A phenylalanine on a loop, next to a stretch of sheet rich in hydrophobic side chains, is the most distinctive residue of this site on nitrogen regulatory protein P-II. That protein was our target, and we followed a 65-residue minibinder against it. Every structure and outcome I describe came from a model's prediction, and none from an experiment.

Here is the target: MQGYKLIAAIVPKGAAGRVMDAAREAGAEGGTILMARGTGVHEARRFFGITISSERELIVILTEQEKREAILDAVVRAGRLDEPARGIAFVLAVEEVTGIVHREEG

And here is the starting binder: SAFELAAKVFKAAAEQKRGYDAELEMISPTRARIRLRDKKTGKRYILDLTYKDGIVHIKFSDDNN

Computed backbone of the complex, before any changes:
Amino acid sequence: MQGYKLIAAIVPKGAAGRVMDAAREAGAEGGTILMARGTGVHEARRFFGITISSERELIVILTEQEKREAILDAVVRAGRLDEPARGIAFVLAVEEVTGIVHREEG
Amino acid sequence: SAFELAAKVFKAAAEQKRGYDAELEMISPTRARIRLRDKKTGKRYILDLTYKDGIVHIKFSDDNN
């Protein structure tokens, strides 16, 4: 677990394939892609600073820490995520995910 | 599960990128709730997450109208 990070991105529907391809070229071995659909007019904009239209794709990539910068950069560029209306990407500690998986132990 | 992973990612996005305090509750294998409090305004919101047919459905609503 030490030496690994998670990269998460929320992108427009249809963009996940391109983003994942770019991540793989930067050294990612793979990732999880999930579909998400939002409702609640205008409230979604306040939540993410983006419009959650009817559909978004969520991408999660587990990566070695030394690859994290290259992969995050590839994800941001391929998704144009430095533009506020496009989506977001960020790094997560693995404990953020495993902590819920281990919640029964605290 | 893929749903629990998605719920954790939305919680972390709220906390890291949008300035919320967030509390995630996994209600069932297909249902979760994220309670949000905007740190700047104190306004509270709820995300109701439902997992159906491989899709995460998110309903955004005010907590204290």

The binder's first helix lay across the target's sheet and reached target Phe47 and that loop residue, Phe48. Its fourth strand paired, backbone to backbone, with target Met35, Arg37 and Thr39. A script chose the mutations, always applying them to the best design so far, which I'll call the incumbent.

We began with alanine 12 to glycine and isoleucine 58 to valine, and the predicted outcome against the starting design was a gain. In the helix, Ala12 had rested on target Leu92, whereas glycine only grazed Leu92 and Phe90. In the strand, Val58 kept the pairing with target Arg37 and Thr39 and added a backbone hydrogen bond to Thr39, while binder Phe60 lost its own.

Packing shifted elsewhere too: binder Val9, Phe10 and Ile55 picked up target Ile10, Leu58 and Ala36, respectively, as binder Ala2 and Lys8 eased away from target Leu34 and Val97. Perhaps the smaller residues let the binder settle differently, though neither could take the credit alone. Both were carried forward.

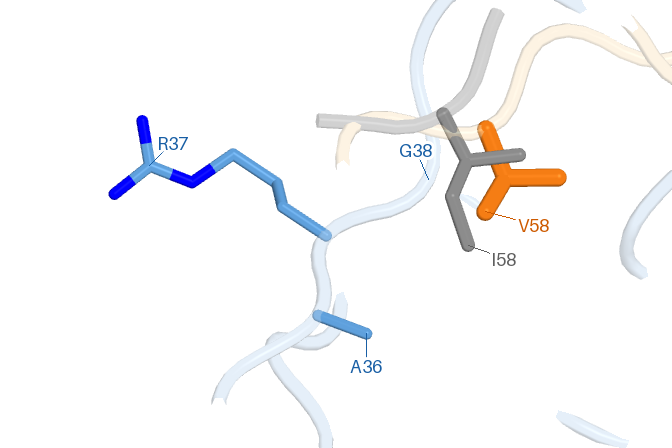
Isoleucine 58 to valine beside target Ala36, Arg37 and Gly38, with the old side chain gray, the new one orange and the target's residues blue. Only one of the repeated predictions is pictured each time, with dashes for its possible hydrogen bonds; the text counts only contacts that most of the models share.

With alanine 13 to methionine and phenylalanine 60 to glutamate, the design was predicted to be a weaker binder than the incumbent. Methionine extended the helix's contact from target Phe90 to Ile10 and Ile88. But where binder Phe60 had lain against target Glu43 and Phe47, glutamate hardly reached Phe47, which also traded binder Ala14 for Tyr45 as a partner. Replacing a ring with an acid near another acid may have been costly, although the methionine could also have contributed.

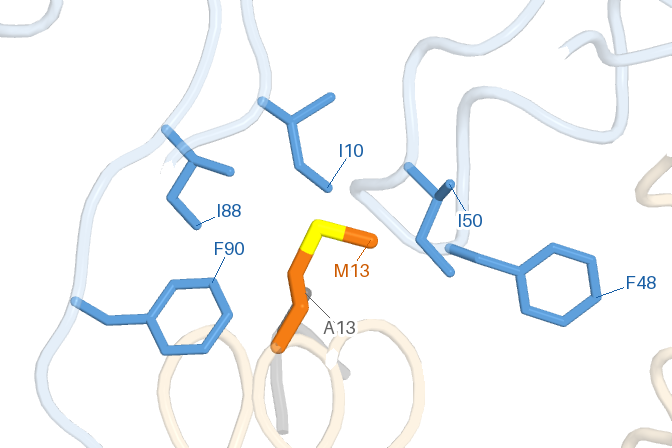
Alanine 13 to methionine, with target Ile10, Ile88 and Phe90.

Under alanine 2 to lysine and alanine 6 to leucine, the modelled interaction suffered badly. Both helix alanines had lightly brushed target Leu34, and Ala6 also Leu58. The new design could not be placed reliably, so there were no new contacts to inspect. Crowding was one possible cause, and a charge beside a hydrophobic patch was another.

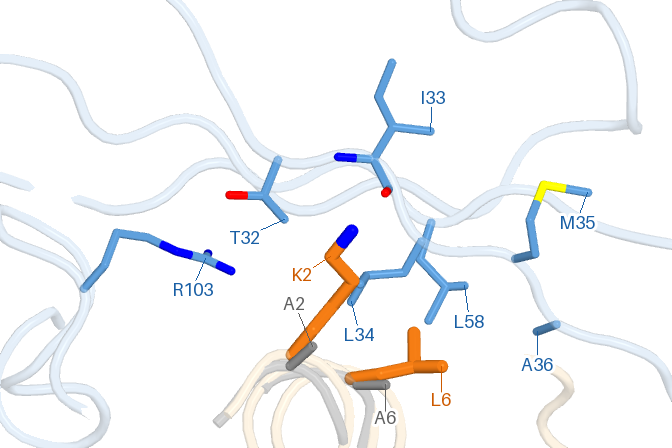
Alanine 2 to lysine and alanine 6 to leucine, laid onto the incumbent's pose near target Leu34 and Leu58.

Phenylalanine 60 to leucine was predicted to leave binding about unchanged. This strand position gave up target Glu43 and Phe47 and leaned on Ala44 instead. Apparently the ring was dispensable when another hydrophobic side chain replaced it, but the incumbent kept its phenylalanine.

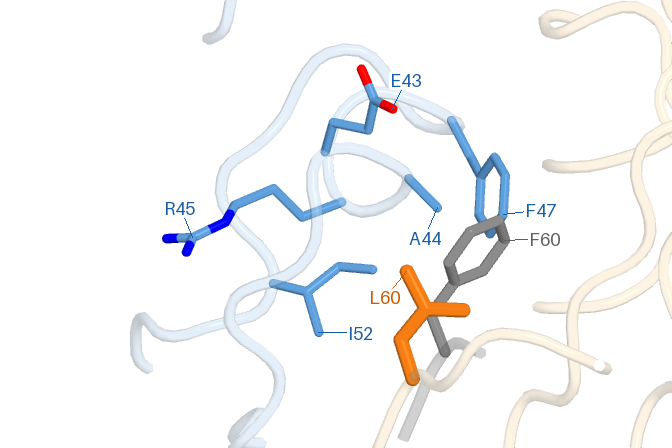
Phenylalanine 60 to leucine, with target Glu43, Ala44 and Phe47.

The design with lysine 8 to histidine bound, in the model, about as strongly as the incumbent. Histidine preserved the hydrogen bond from the helix to the backbone of target Glu96, while its packing moved from Glu96 to Val97. That suggested lysine's full positive charge was not essential here. The mutation was not retained.

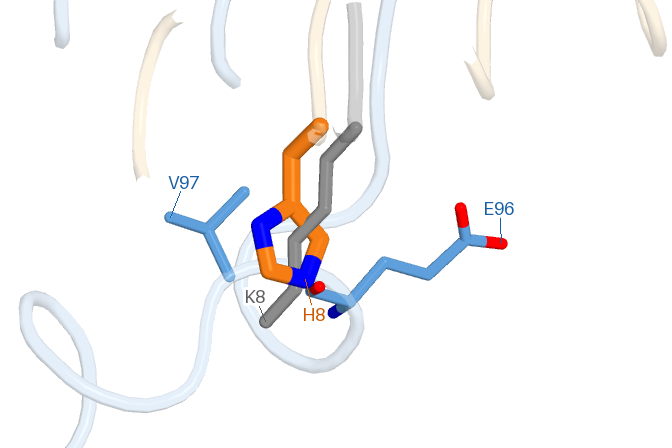
Lysine 8 to histidine, with target Glu96 and Val97.

Following lysine 17 to isoleucine, the target was expected to be bound far worse than by the incumbent. Lys17 had stretched from the helix over target Ile88 and Phe90, and with isoleucine no dependable complex emerged. Those hydrophobic partners did not explain the loss. Lysine's long, flexible chain may have offered a fit that a branched residue could not reproduce.

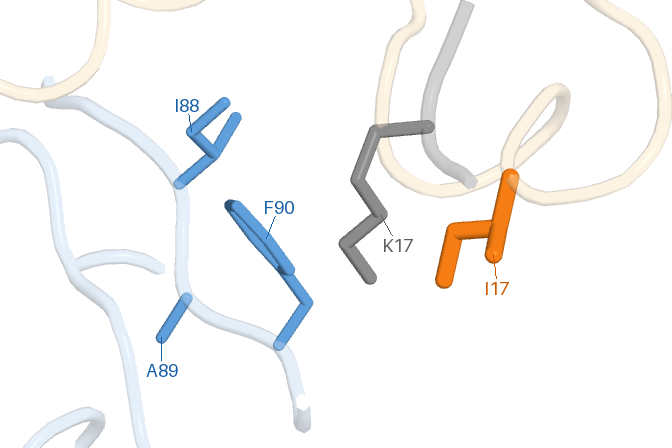
Lysine 17 to isoleucine, overlaid on the incumbent's pose by target Ile88, Ala89 and Phe90.

For leucine 5 to glutamate, the computed outcome was a large loss. Leu5 had nestled among target Thr32, Leu34, Val60 and Val97, and the glutamate design found no convincing position. Burying a carboxylate in such a mostly nonpolar patch would strip away its water with little compensation, which was the likely difficulty.

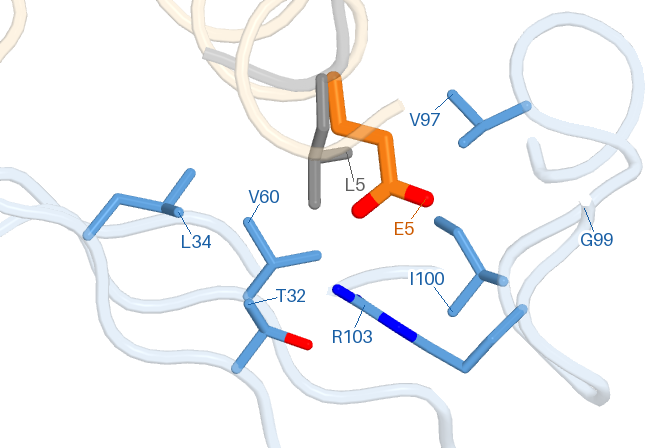
Leucine 5 to glutamate, laid onto the incumbent's pose among target Thr32, Leu34, Val60 and Val97.

Alanine 6 to glutamate with valine 56 to glutamine gave a much weaker predicted binder. Ala6 had skimmed target Leu34 and Leu58, while Val56 had paired with target Met35 and Arg37 and sat against Ala36. The new arrangement was too uncertain to read. Both mutations put longer, polar side chains near nonpolar surface, and either might have been responsible.

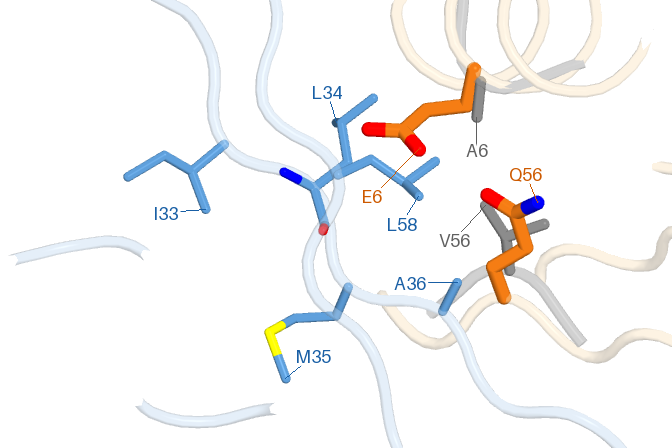
Alanine 6 to glutamate and valine 56 to glutamine, overlaid on the incumbent's pose near target Leu34, Met35, Ala36 and Leu58.

With phenylalanine 10 to tyrosine, the predicted interaction benefited. The ring, projecting from the helix, held on to target Ile10, Ala36 and Leu58 and exchanged Phe48 for Ile52. Tyrosine preserves the broad aromatic face and adds a hydroxyl, which may have suited the border between sheet and loop, although no new hydrogen bond appeared. This design became the incumbent.

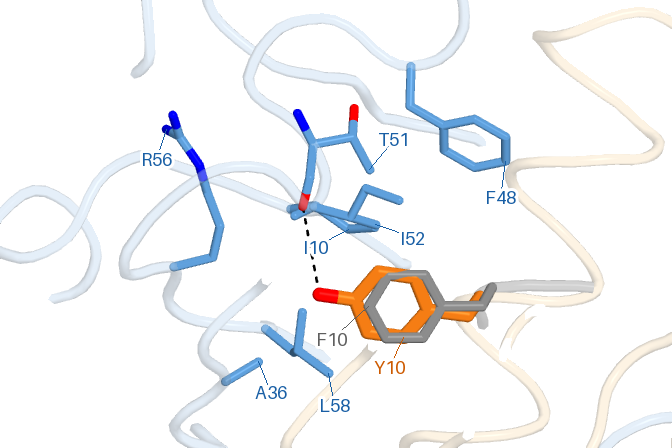
Binder phenylalanine 10 to tyrosine, with target Ile10, Ala36, Phe48, Ile52 and Leu58.

Alanine 13 to lysine was predicted to weaken binding sharply. The alanine's methyl group had sat against target Ile88 and Phe90, and with lysine the model could not settle on a placement. A long, charged side chain probably fitted poorly in that close, hydrophobic spot.

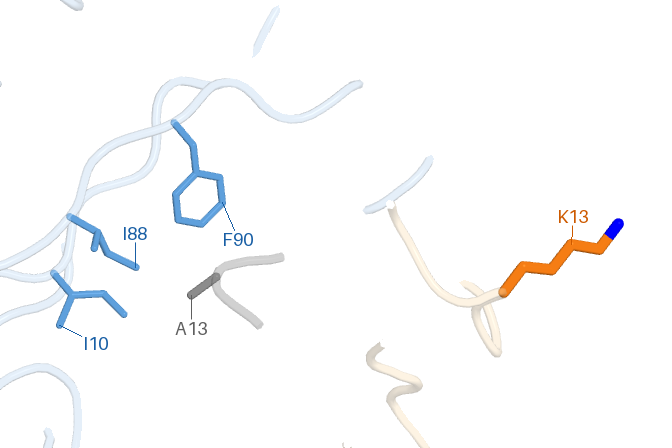
Alanine 13 to lysine, laid onto the incumbent's pose by target Ile10, Ile88 and Phe90.

The design combining leucine 5 to isoleucine and valine 58 to isoleucine was computed to bind less strongly than the incumbent. Leu5 had reached target Leu34, Val60 and Val97, but Ile5 retained only Val60. Binder Ile58 kept the strand pairing and the contact with target Ile52, and added a backbone hydrogen bond to Thr39; binder Val9 gained target Leu58. The thinner packing at position 5 seemed the likelier cause, though the mutations were not separated.

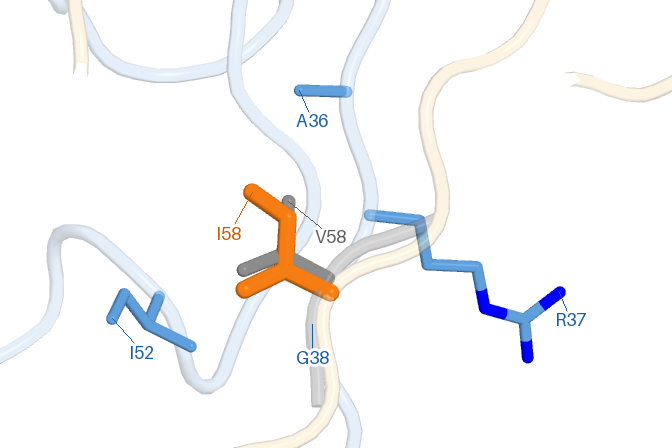
Valine 58 to isoleucine, with target Ala36, Arg37, Gly38 and Ile52.

After alanine 13 to arginine and tyrosine 20 to asparagine, the target was expected to be bound much less well. Ala13 had met target Ile88 and Phe90, and Tyr20, on the binder's first strand, had met target Phe48. No trustworthy structure resulted. Arginine echoed the lysine result at position 13, but losing the aromatic ring at position 20 might also have mattered.

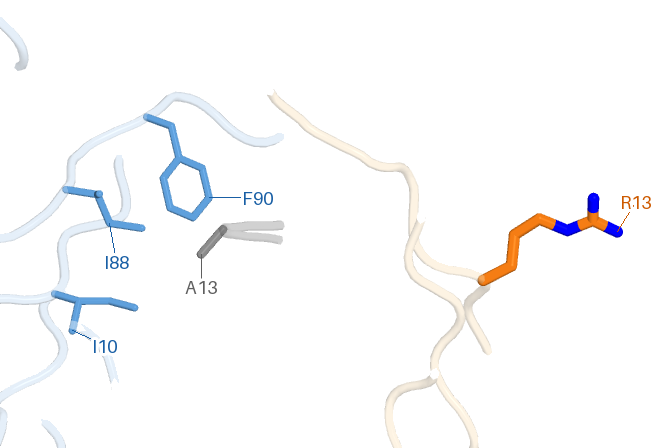
Alanine 13 to arginine, overlaid on the incumbent's pose by target Ile10, Ile88 and Phe90.

For alanine 6 to leucine on its own, the predicted outcome was a heavy loss. Alanine had only just reached target Leu34 and Leu58, yet leucine left the binder without a clear placement. Since even a hydrophobic replacement fared badly, I would infer a lack of room, which also fitted the earlier glutamate design. A light contact need not mean there is a cavity to fill.

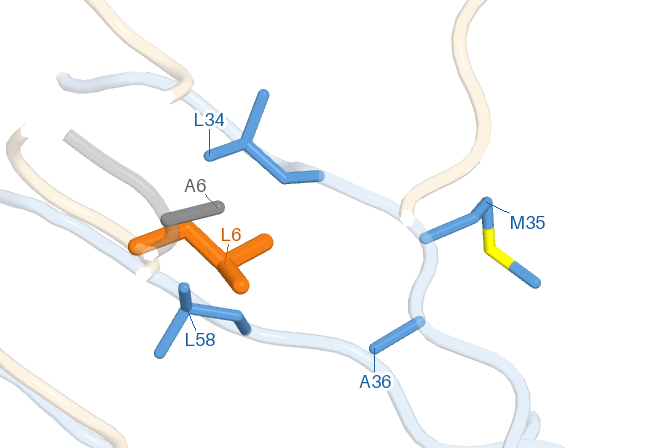
Alanine 6 to leucine, with target Leu34, Met35, Ala36 and Leu58.

Tyrosine 10 to isoleucine with glycine 12 to alanine made a weaker binder in the model. The tyrosine had spanned target Ile10, Ala36, Ile52 and Leu58, and isoleucine reached only Leu58. Alanine sat more firmly than glycine on target Phe90 and Leu92. Meanwhile, binder Lys8 lost its hydrogen bond to target Glu96, and binder Val9 and Phe60 lost target Ile10 and Glu43, respectively. Removing the ring plausibly outweighed anything the alanine added.

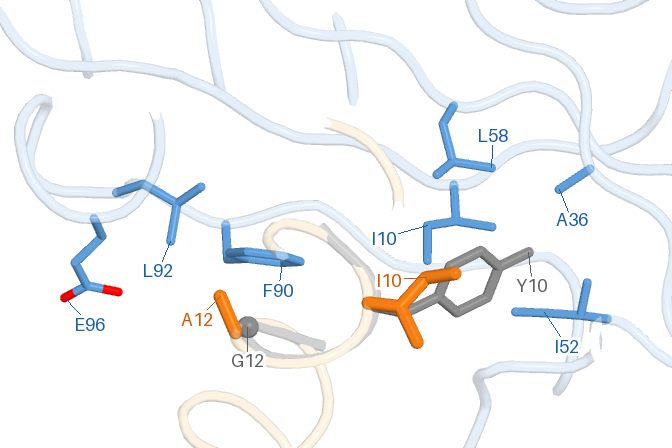
Tyrosine 10 to isoleucine and glycine 12 to alanine, with target Ile10, Ile52, Leu58, Phe90 and Leu92.

With glycine 12 to tyrosine and valine 56 to methionine, the computed interaction suffered. Tyrosine lay against target Phe90, Leu92 and Glu96, where glycine had made little contact, and Met56 kept valine's strand pairing and its contact with target Ala36. Binder Val9 gained target Leu58, but binder Gln16 lost a hydrogen bond to the backbone of target Val91. Added bulk at either position may have nudged the helix out of place.

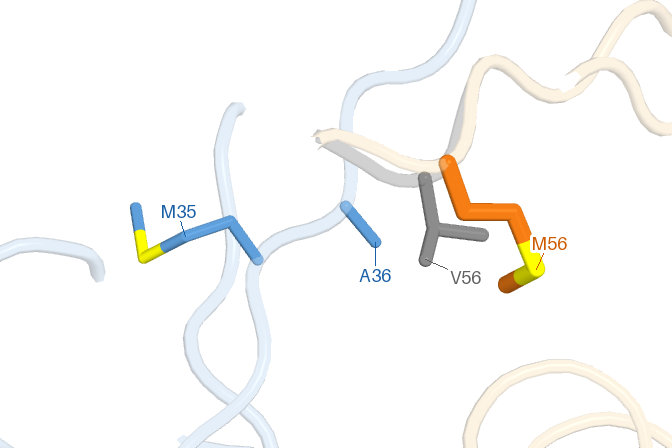
Valine 56 to methionine, with target Met35 and Ala36.

Alanine 13 to leucine together with glycine 54 to asparagine was predicted to weaken binding greatly. Ala13 had been tucked against target Ile88 and Phe90, and Gly54, in a binder loop, had grazed target Met35. The new complex was unresolved. Every larger residue tried at position 13, charged or hydrophobic, had accompanied a loss, which pointed to size, although replacing a flexible loop glycine could have hurt too.

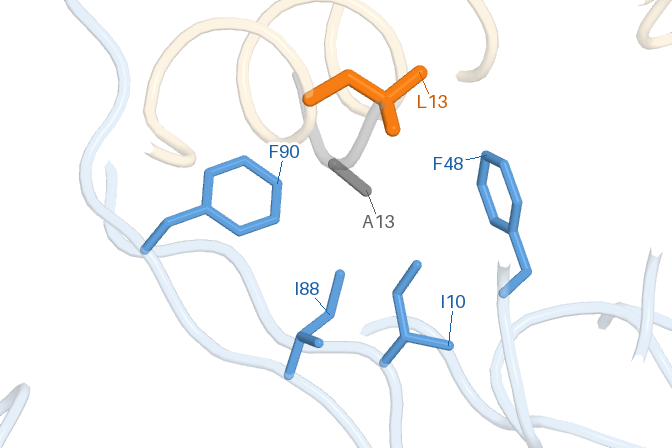
Alanine 13 to leucine, laid onto the incumbent's pose near target Ile10, Phe48, Ile88 and Phe90.

The design with alanine 2 to histidine and arginine 18 to tryptophan was modelled as binding more strongly than the incumbent. Ala2 had merely brushed target Leu34, while histidine rested on both Thr32 and Leu34. At the helix's other end, Arg18 had touched target Phe48 and hydrogen-bonded to the backbone of Phe47. Tryptophan gave up that bond and lodged among target Ile10, Phe48, Ile50 and Ile88.

Binder Lys8 lost its hydrogen bond to target Glu96, and binder Ala13 its contact with target Ile88. A large ring bridging the target's loop and sheet was an appealing explanation for the gain, but histidine may have shared in it. Both mutations entered the incumbent.

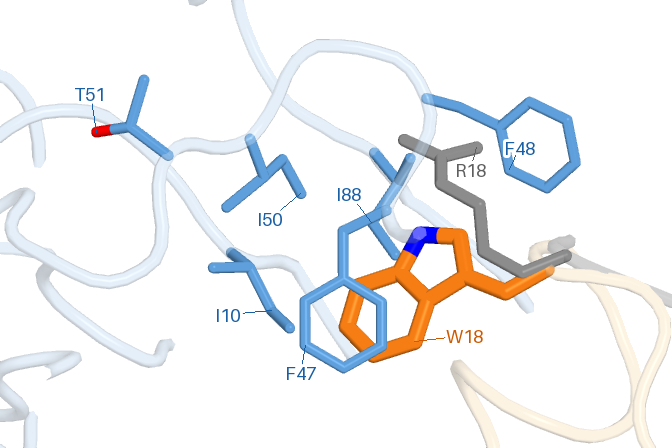
Arginine 18 to tryptophan, with target Ile10, Phe47, Phe48, Ile50 and Ile88.

Following lysine 11 to aspartate and glycine 19 to asparagine, the target was expected to be bound far more weakly. Neither binder residue had made a lasting contact with it, and the new design had no reliable placement, so contacts offered no explanation. Aspartate may have destabilized the helix, or the following loop may have depended on glycine.

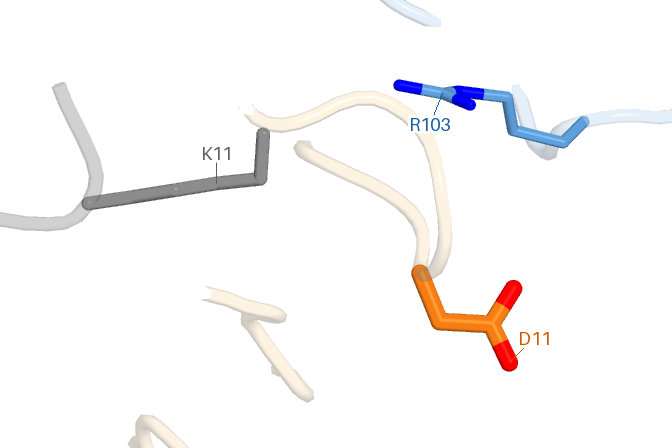
Lysine 11 to aspartate, overlaid on the incumbent's pose with target Arg103.

For lysine 11 to methionine with glutamate 15 to serine, the predicted outcome was roughly a wash. Position 11 had no consistent target contact before or after. Serine removed a negative charge near target Glu96 but found no steady partner of its own, so that repulsion was probably minor. Neither helix mutation was kept.

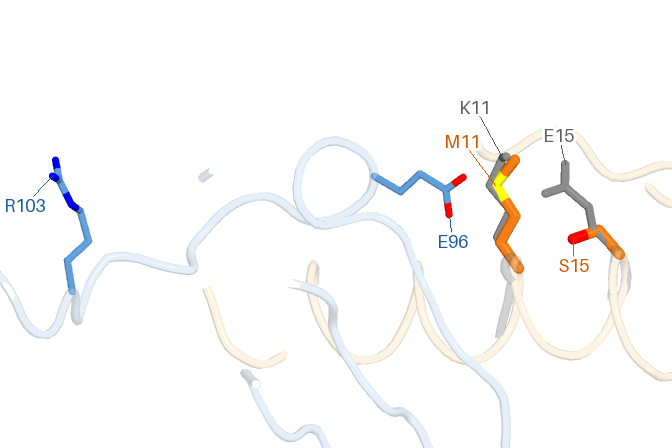
Lysine 11 to methionine and glutamate 15 to serine, with target Glu96 and Arg103.

The best design overall therefore carried alanine 2 to histidine, phenylalanine 10 to tyrosine, alanine 12 to glycine, arginine 18 to tryptophan and isoleucine 58 to valine. It was predicted to bind far better than the starting design, and its interface was modelled with confidence.

Here is its sequence: SHFELAAKVYKGAAEQKWGYDAELEMISPTRARIRLRDKKTGKRYILDLTYKDGIVHVKFSDDNN

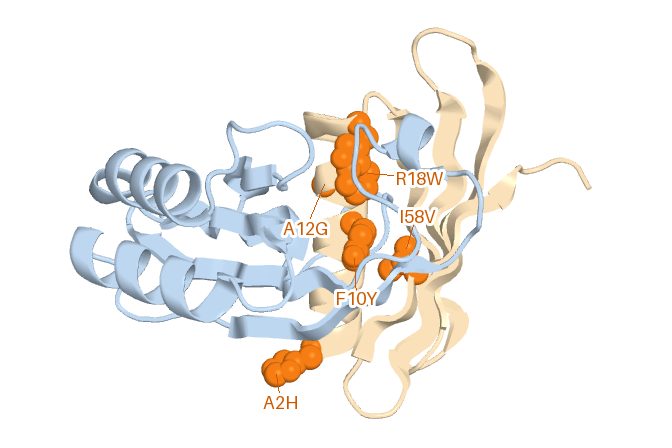
The whole final complex, with the target pale blue, the binder pale orange and the side chains that differ from the start as orange spheres.

So what did this target want from a binder? The predictions favored a helix with a closely fitted hydrophobic face, alongside a strand paired to target Met35, Arg37 and Thr39 through the backbones of binder Val56 and Val58. On the helix, they favored leucine at position 5, against target Leu34, Val60 and Val97, and an aromatic ring at position 10, preferably tyrosine, over target Ile10, Ala36 and Leu58. Lysine was preferred to isoleucine at position 17, beside target Ile88 and Phe90. Histidine at 2 and tryptophan at 18 were favored as a pair, with the tryptophan reaching target Phe48, and so were glycine at 12 and valine at 58.

Between the large side chains, the predictions favored keeping alanine at binder positions 6 and 13, while positions 8, 11, 15 and 60 tolerated some substitution. They argued against bulk in place of those alanines, against charge at positions 5 and 13 and, less certainly, against replacing the binder's loop glycines. Extra contacts alone did not ensure better predicted binding; each side chain also seemed to need the size and shape that its part of the target allowed.